# Tuning a minibinder against a NADAR domain

The target is a NADAR domain-containing protein from Rhodospirillales, and the sequence used here may represent a single domain of it. The binding site combines helices and neighboring loops, with both hydrophobic and charged side chains.

Target sequence: MADAEIRFYRASEKPYGAFSNLYRRPIEFEGETFATSEHAYQAGKARKPEVREWVLSAPSPALVAMAAHGLYYWDIMPGWSRTKFDRMRGVLRAKFTQHEDLKELLLSTGNARLVESATVDNEVNRLWGEVNGEGRNMLGELLMELRAELRQQGKGVRRRAA

The binder is a 75-residue miniprotein with three helices and a loop forming its tail.

Starting sequence: MTREELFARALAAAFRESRDGARTGDPKEAWRQLTERIADIFEAIGVDEDEDEVLFEIYHQYPDDFPPDGESDDA

This is the structural model for those sequences.
């Protein structure tokens, strides 16, 4: 009970694999339908439309991530390193507000610390998650931020109905 | 060379072909060819797990086999 930490990594884990960007749940974002939040997120990285189409043509979210990670620097949207966190915030908001079951799952985590617990120690994993308890855990931080926002919206509605 | 290392190198080579082919050809055909190679590799290693999770894990275990030319990934 006092140990309120939820670790997730693989999309296949139950129930918190749904927090993975590789979890297959379509979202609408910026006027397009994306198969997963990974698709929606990576769609912002490619500066040229033809490169963007190649990235989004990948048949799975893992291949989308690999394609985006492999982009030449001249194909990456200028300022991406600064704007990617705001983009992920927006993508997660779309995912968890468009699907009531996912919204309920996120809220059900209460005040637990949410951690993307990656296995391989590299800069990407230390940025978005933790490896052996070390890292910035930006995915977890953005999920907890969204959870707090959604909780406030729910409290306002319930208080009004009383 | 280990079976996993051979797999990662084959995947990286096929990925580079897909990336470069997409810029000079048909990106859907490039992905189709890559996914055929991935299917062959999955059969060879006998994996019965979620394909996306296996691909993602291999990619992360062997990041040096997937570097972009003259570029570091900043995401």
């Amino acid at each position: 009970m006092a140990d309120a930490e939820i670790r997730f990594y693989r999309a296949s884990e139950k129930p918190y694999g749904a927090f993975s960007n590789l979890y297959r749940r379509p979202i609408e974002f910026e006027g397009e339908t994306f198969a997963t939040s990974e698709h929606a997120y990576q769609a912002g990285k490619a500066r040229k439309p033809e490169v963007r189409e190649w990235v989004l043509s990948a048949p799975s979210p893992a291949l989308v991530a690999m394609a985006a990670h492999g982009l030449y620097y001249w194909d990456i949207m200028p300022g991406w390193s600064r704007t990617k966190f705001d983009r992920m915030r927006g993508v997660l908001r779309a995912k968890f507000t468009q699907h009531e079951d996912l919204k309920e799952l996120l809220l059900s985590t209460g005040n637990a610390r949410l951690v993307e617990s990656a296995t391989v120690d590299n800069e990407v994993n230390r940025l978005w998650g933790e490896v052996n308890g070390e890292g910035r855990n930006m995915l977890g931080e953005l999920l907890m931020e969204l959870r707090a926002e959604l909780r406030q919206q729910g409290k306002g509605v319930r208080r009004r109905a009383a | 060379m280990t079976r996993e290392e051979l797999f990662a190198r084959a995947l990286a080579a096929a990925f580079r072909e897909s990336r470069d082919g997409a810029r000079t050809g048909d990106p859907k055909e490039a992905w189709r060819q890559l996914t055929e190679r991935i299917a062959d590799i999955f059969e060879a290693i006998g994996v019965d797990e979620d394909e996306d999770e296996v691909l993602f894990e291999i990619y992360h275990q062997y990041p040096d086999d997937f570097p972009p030319d003259g570029e570091s990934d900043d995401a």

Every structure and outcome here reflects a computational prediction of the interface rather than a laboratory measurement. Each candidate is made from the template, the best design so far, and compared with it. All mutations are in the binder.

## Helix 3 and the tail

Q: What does D52->E, in helix 3, do to predicted binding?

A: It leaves it about the same. Like aspartate, glutamate forms a salt bridge with target R24, hydrogen-bonds to S60 and touches A62. It also reaches target P61 and the A62 backbone, while contacts elsewhere are both gained and lost. The starting design remains the template.

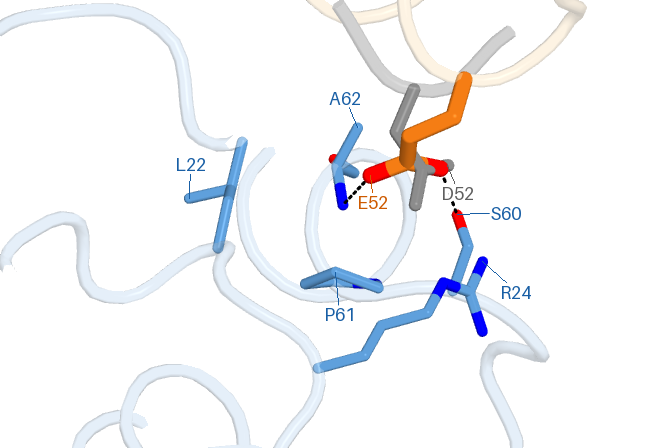
D52->E is shown with the old side chain in gray, the new one in orange, and target R24, S60, P61 and A62 in blue. Throughout, dashed lines are the polar contacts of just the one model drawn; the text follows the consensus of the predictions, so the two can differ.

Q: How does D74->P, near the tip of the tail, fare?

A: It performs on a par with the template in silico. A contact with target S81 gives way to one with V124, suggesting that neither matters much. The mutation is not kept.

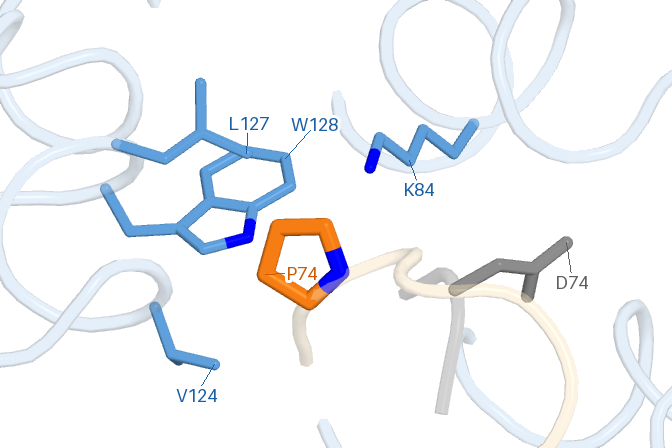
D74->P appears near target V124, L127 and W128, with the old binder overlaid on the new pose.

Q: What follows from D52->L in helix 3?

A: This mutation is predicted to diminish binding and is dropped. The binder can no longer be placed reliably. Leucine cannot make the bonds to target R24 and S60 that aspartate and glutamate share, so the position probably needs a polar, preferably acidic, group.

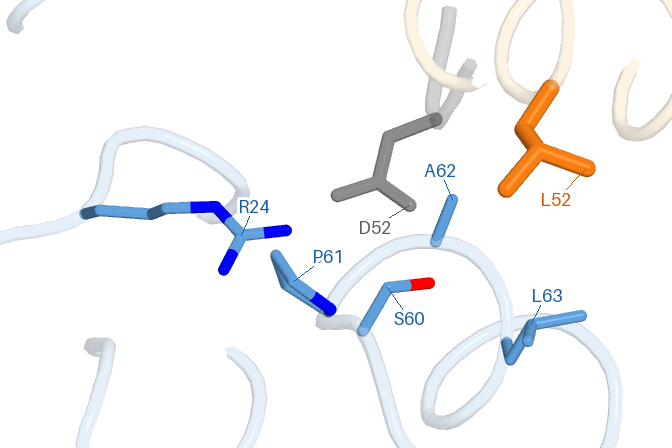
D52->L is drawn beside target R24, S60 and A62.

## Helices 1 and 2, with the tail

Q: How does K28->R, in helix 2, compare with the template?

A: Predicted binding holds steady, so lysine stays. Arginine rests against target S57, which lysine only grazes, and binder W31 gains a hydrogen bond to that serine. These additions seem to count for little.

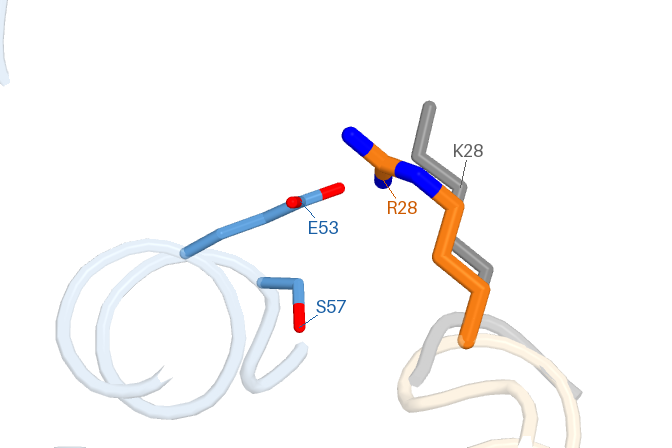
K28->R is shown with target E53 and S57.

Q: What is the effect of F15->N/R19->Q/F66->W, spanning helix 1 and the tail?

A: The candidate roughly matches the template in silico and is set aside. Binder N15 keeps target M66 but loses W54 and A67. Binder Q19 gives up hydrogen bonds to target G70 and Y72 while adding contact with L71, and position 66 shifts from target M66 to G70. Gains and losses may cancel, but the individual effects cannot be separated.

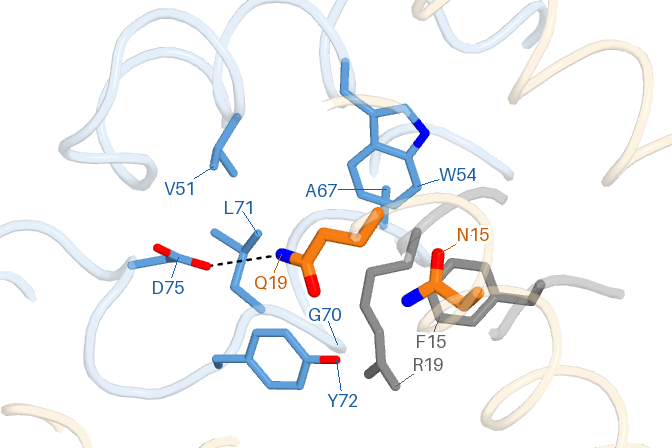
R19->Q and F15->N appear among target W54, A67, G70, L71 and Y72.

Q: Does L11->T, in helix 1, alter the prediction?

A: Predicted binding barely moves, and leucine stays. Neither side chain makes a consistent target contact here, which may be why a smaller, more polar residue is tolerated.

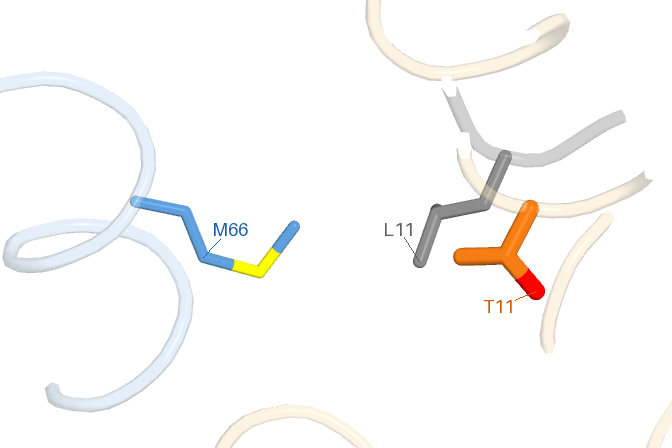
L11->T is drawn near target M66.

Q: What comes of E71->Y in the tail?

A: It is about neutral in silico and is not adopted. Glutamate only brushes target Y73 and I76, whereas tyrosine lies against H69 and hydrogen-bonds to it. The backbone of binder A75 also bonds to target Y41. Extra contacts from a presumably flexible tail need not bring an advantage.

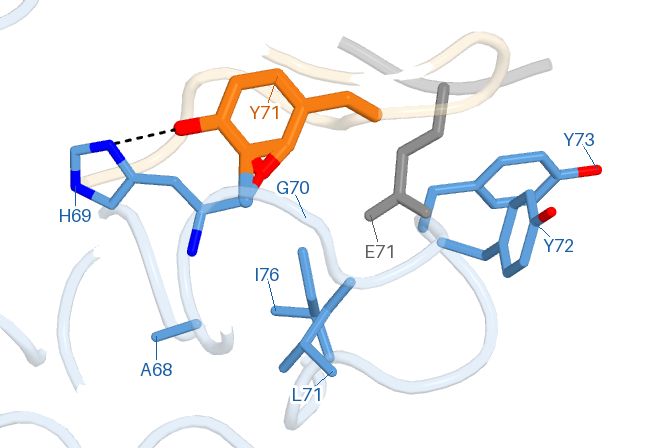
E71->Y is shown with target H69, Y73 and I76.

Q: How does R23->N, in helix 1, perform?

A: It underperforms in silico, with no dependable binding arrangement, so arginine stays. Binder R23 forms a salt bridge with target D75, and short, neutral asparagine probably cannot replace that support in this template.

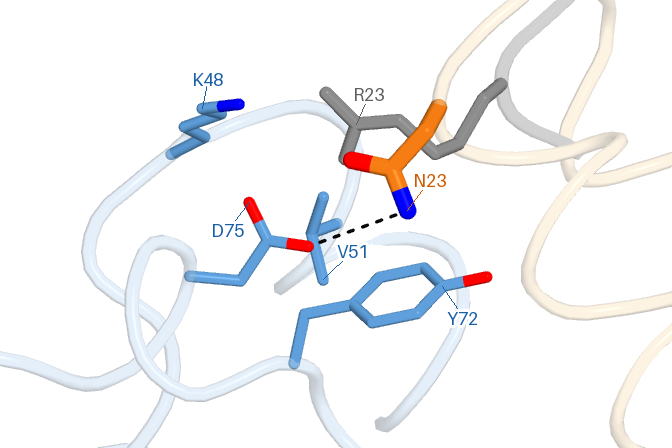
R23->N appears alongside target V51, Y72 and D75.

Q: What about A22->L, one position earlier?

A: The candidate is predicted to bind more weakly and is discarded. Alanine's methyl group sits against target W54. With leucine the binder's placement becomes uncertain, plausibly because the larger side chain crowds that ring.

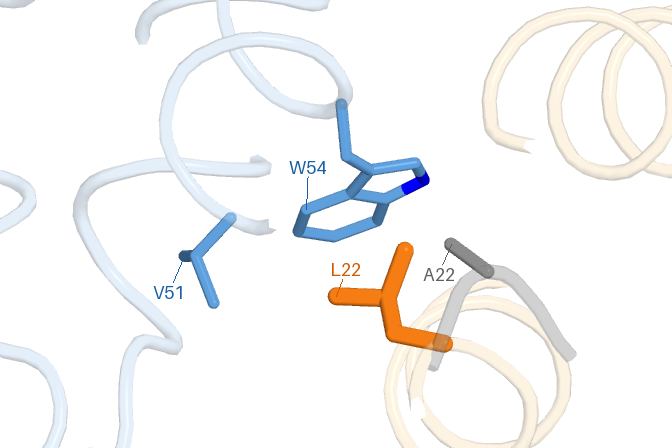
A22->L is drawn with target V51 and W54.

Q: What happens with W31->Y in helix 2?

A: It is predicted to diminish binding, so tryptophan is retained. Binder W31 hydrogen-bonds to the backbone of target W54 and spreads across W54, S57, A58, P59, L63 and A67. Tyrosine yields no trustworthy complex, suggesting that a smaller aromatic ring cannot reproduce this fit.

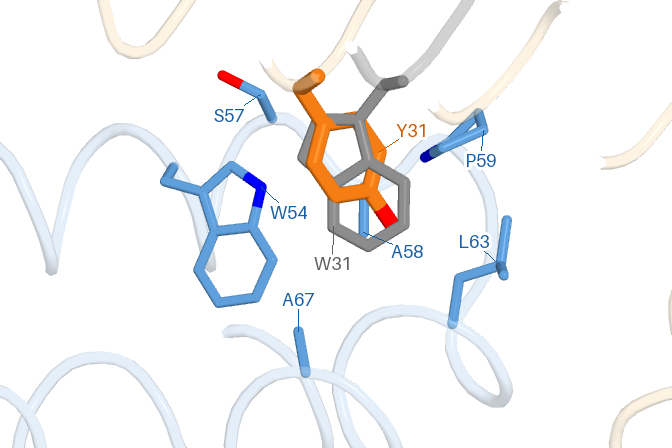
W31->Y is shown amid target W54, S57, A58, P59, L63 and A67.

## Helix 3 and the wider interface

Q: How does H60->D, in helix 3, affect the design?

A: It is predicted to boost binding, and this candidate becomes the template. Histidine touches target V120 and hydrogen-bonds to N122. Aspartate keeps both interactions and adds hydrogen bonds to target Y9 and N125. A compact carboxylate likely suits this cluster of hydroxyl and amide donors.

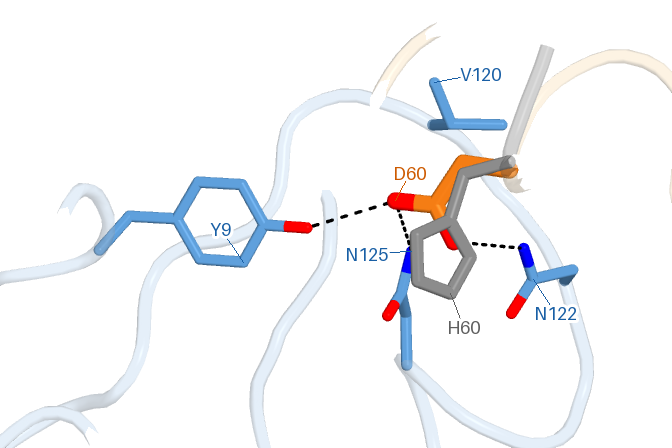
H60->D appears with target Y9, V120, N122 and N125.

Q: What does R19->F/D52->E/P67->L do across helix 1, helix 3 and the tail?

A: The combination outperforms the template in silico, and all three mutations are carried forward. Binder F19 loses arginine's hydrogen bonds but lies against target V51, L71 and D75 as well as W54 and Y72, a largely hydrophobic surface that should suit a phenyl ring. Binder R16 takes over the bond to the target G70 backbone.

Binder E52 adds contact with target P61, and binder L67 settles against target H69, which proline only skims. Binder E53 and F56 lose some contacts. Although D52->E alone is neutral on the earlier template, no single mutation can be credited here.

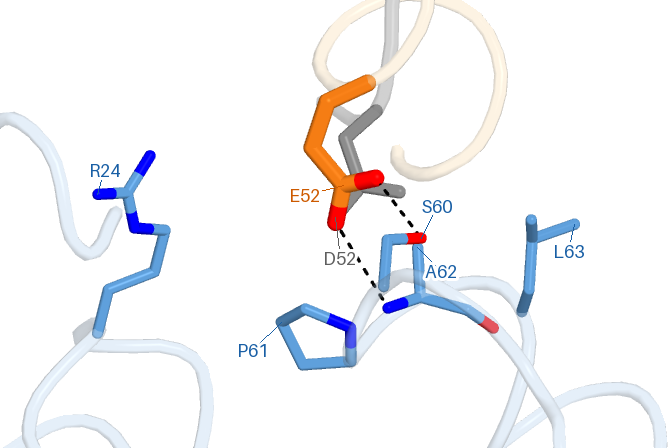
D52->E is drawn beside target R24, S60, P61 and A62.

## The helix 1 and helix 2 face, and the tail

Q: How does P27->R, in helix 2, fare?

A: It is predicted to bind far more weakly and is rejected. Proline nestles against target E50, E53 and W54, while the arginine variant has no reliable placement. Despite the nearby acids, proline's compact shape or backbone rigidity may matter more than a complementary charge.

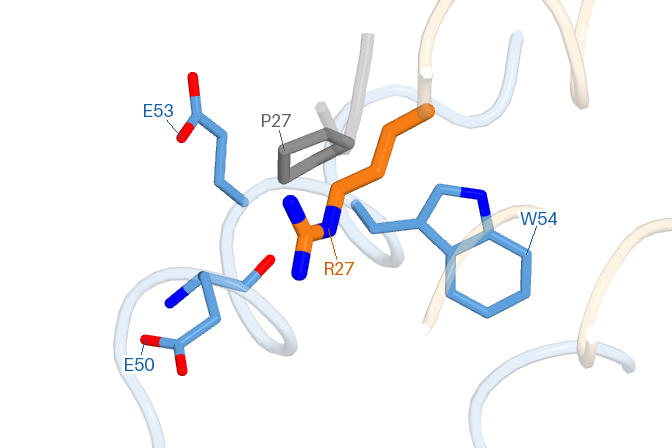
P27->R is shown with target E50, E53 and W54.

Q: What results from D20->L in helix 1?

A: The candidate underperforms in silico, so aspartate stays. In this template it only grazes target Y72, and leucine finds no lasting partner. Binder P68 loses contact with target L71, but these small changes do not clearly explain the result.

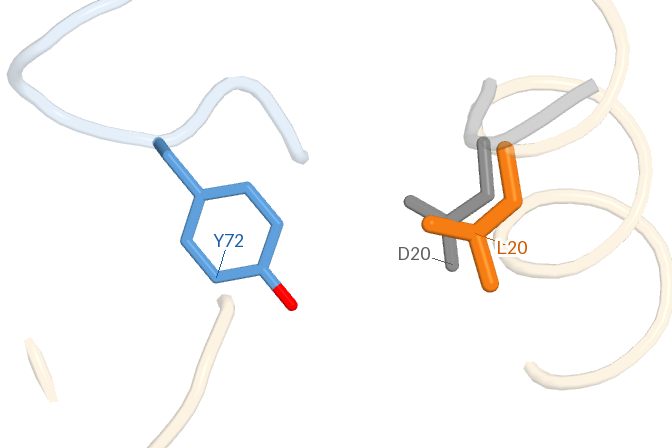
D20->L appears near target Y72.

Q: How does P27->H/W31->L/P68->Q, in helix 2 and the tail, compare?

A: It is predicted to diminish binding sharply and is not kept. No convincing complex emerges. In the template, binder P27 and W31 both touch target W54, while binder P68 lies along target G70, L71 and Y72. Other replacements at 27 and 31 are unfavorable alone, making those positions suspects, but the blame cannot be apportioned.

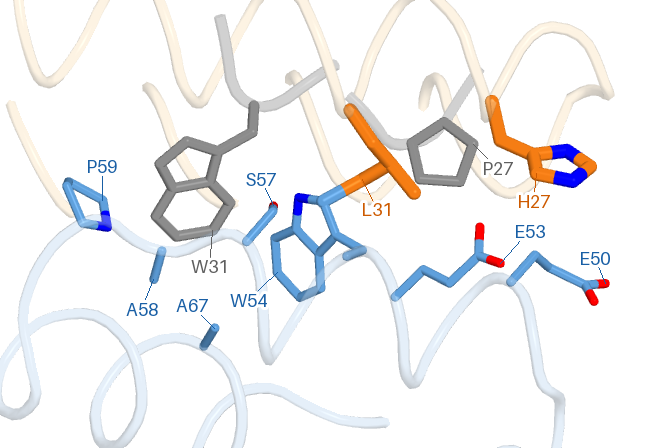
W31->L and P27->H are drawn with target E50, E53, W54, S57 and P59.

Q: What does R16->L do in helix 1?

A: It underperforms by a wide margin in silico, and arginine is retained. Leucine loses both the hydrogen bond to the target G70 backbone and the contact with Y72. Distant contacts shift too, including loss of the bond from binder E52 to target S60. Arginine may help set the whole binder's orientation.

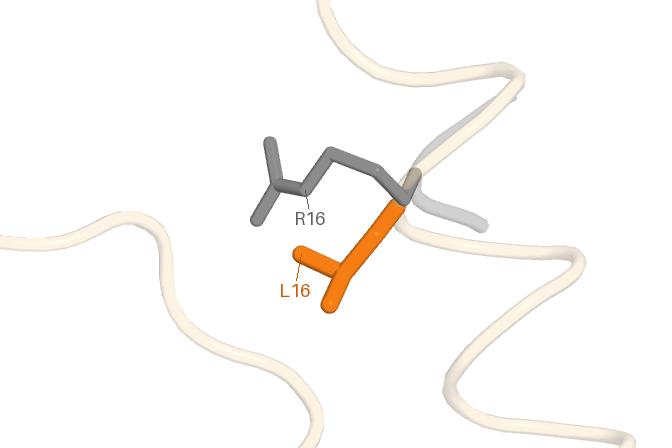
R16->L is shown with the old binder overlaid on the new pose and no target residue near enough to draw.

Q: And F15->V, at the neighboring position?

A: This candidate is predicted to bind more tightly and becomes the template. Phenylalanine touches target W54, L63, M66 and A67, whereas valine keeps only W54. Binder S18 and F19 also lose some packing, so the contacts do not explain the gain. A smaller hydrophobic residue might let the helix sit more comfortably.

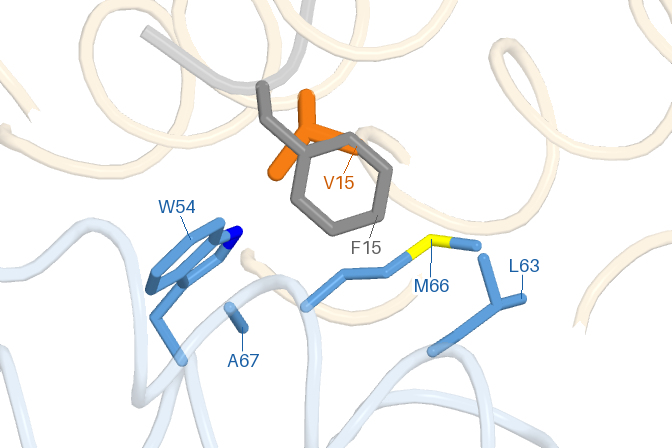
F15->V appears among target W54, L63, M66 and A67.

Q: How does K28->R, in helix 2, behave on this template?

A: Predicted binding is again essentially unchanged, and lysine stays. Both side chains merely brush target S57, consistent with a peripheral position that accepts either basic residue.

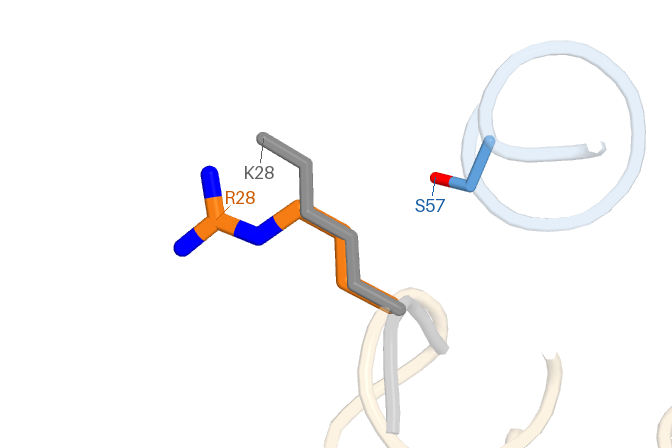
K28->R is drawn next to target S57.

Q: What is the outcome of A22->S/P63->L/D73->S, in helix 1 and the tail?

A: The candidate is predicted to bind much more weakly, and the template stands. Binder A22 normally touches target W54, the backbone of binder P63 hydrogen-bonds to target H69, and binder D73 has no stable partner. The variant cannot be positioned with confidence. Added polarity at 22 or lost rigidity at 63 could be responsible, but neither is tested alone.

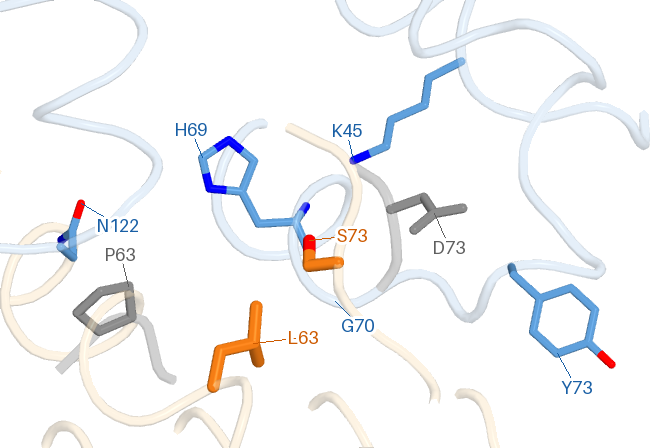
D73->S and P63->L are shown with target K45, H69, G70, Y73 and N122.

## The whole interface

The best design overall carries F15->V/R19->F/D52->E/H60->D/P67->L. It far outperforms the starting design in silico, and its interface is predicted with confidence.

Final sequence: MTREELFARALAAAVRESFDGARTGDPKEAWRQLTERIADIFEAIGVDEDEEEVLFEIYDQYPDDFLPDGESDDA

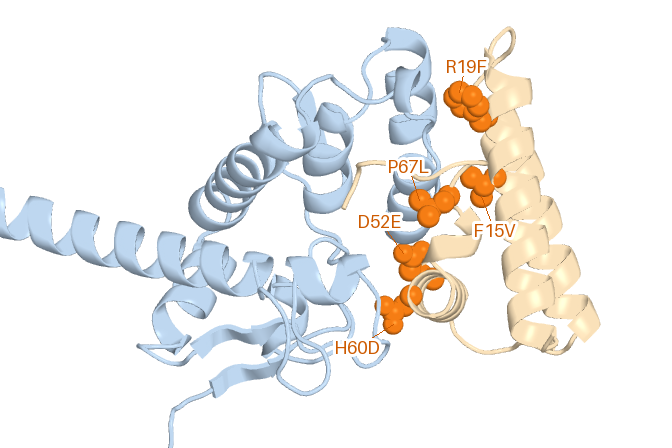
The final complex shows the target in pale blue and the binder in pale orange, with side chains that differ from the start as orange spheres.

The predictions favor a close hydrophobic fit around target W54, supplied by valine at binder position 15, phenylalanine at 19, alanine at 22, proline at 27 and tryptophan at 31. Support for F19, as for L67 against target H69, comes only from a combined change. Binder L55, Y59 and F66 extend the packing over target M66.

They also favor well-placed polar groups: arginine at 16 for the target G70 backbone, either acid at 52 for target R24 and S60, and aspartate at 60 for target Y9 and N125. Binder E53 and E57 pair with target R10, though neither is varied.

The predictions argue against leucine at 16, 20 or 52, extra bulk at 22, and the tested replacements for P27 and W31. Asparagine at 23 is also unfavorable, at least in the starting design. Added contacts at position 28 or the far end of the tail bring little predicted benefit.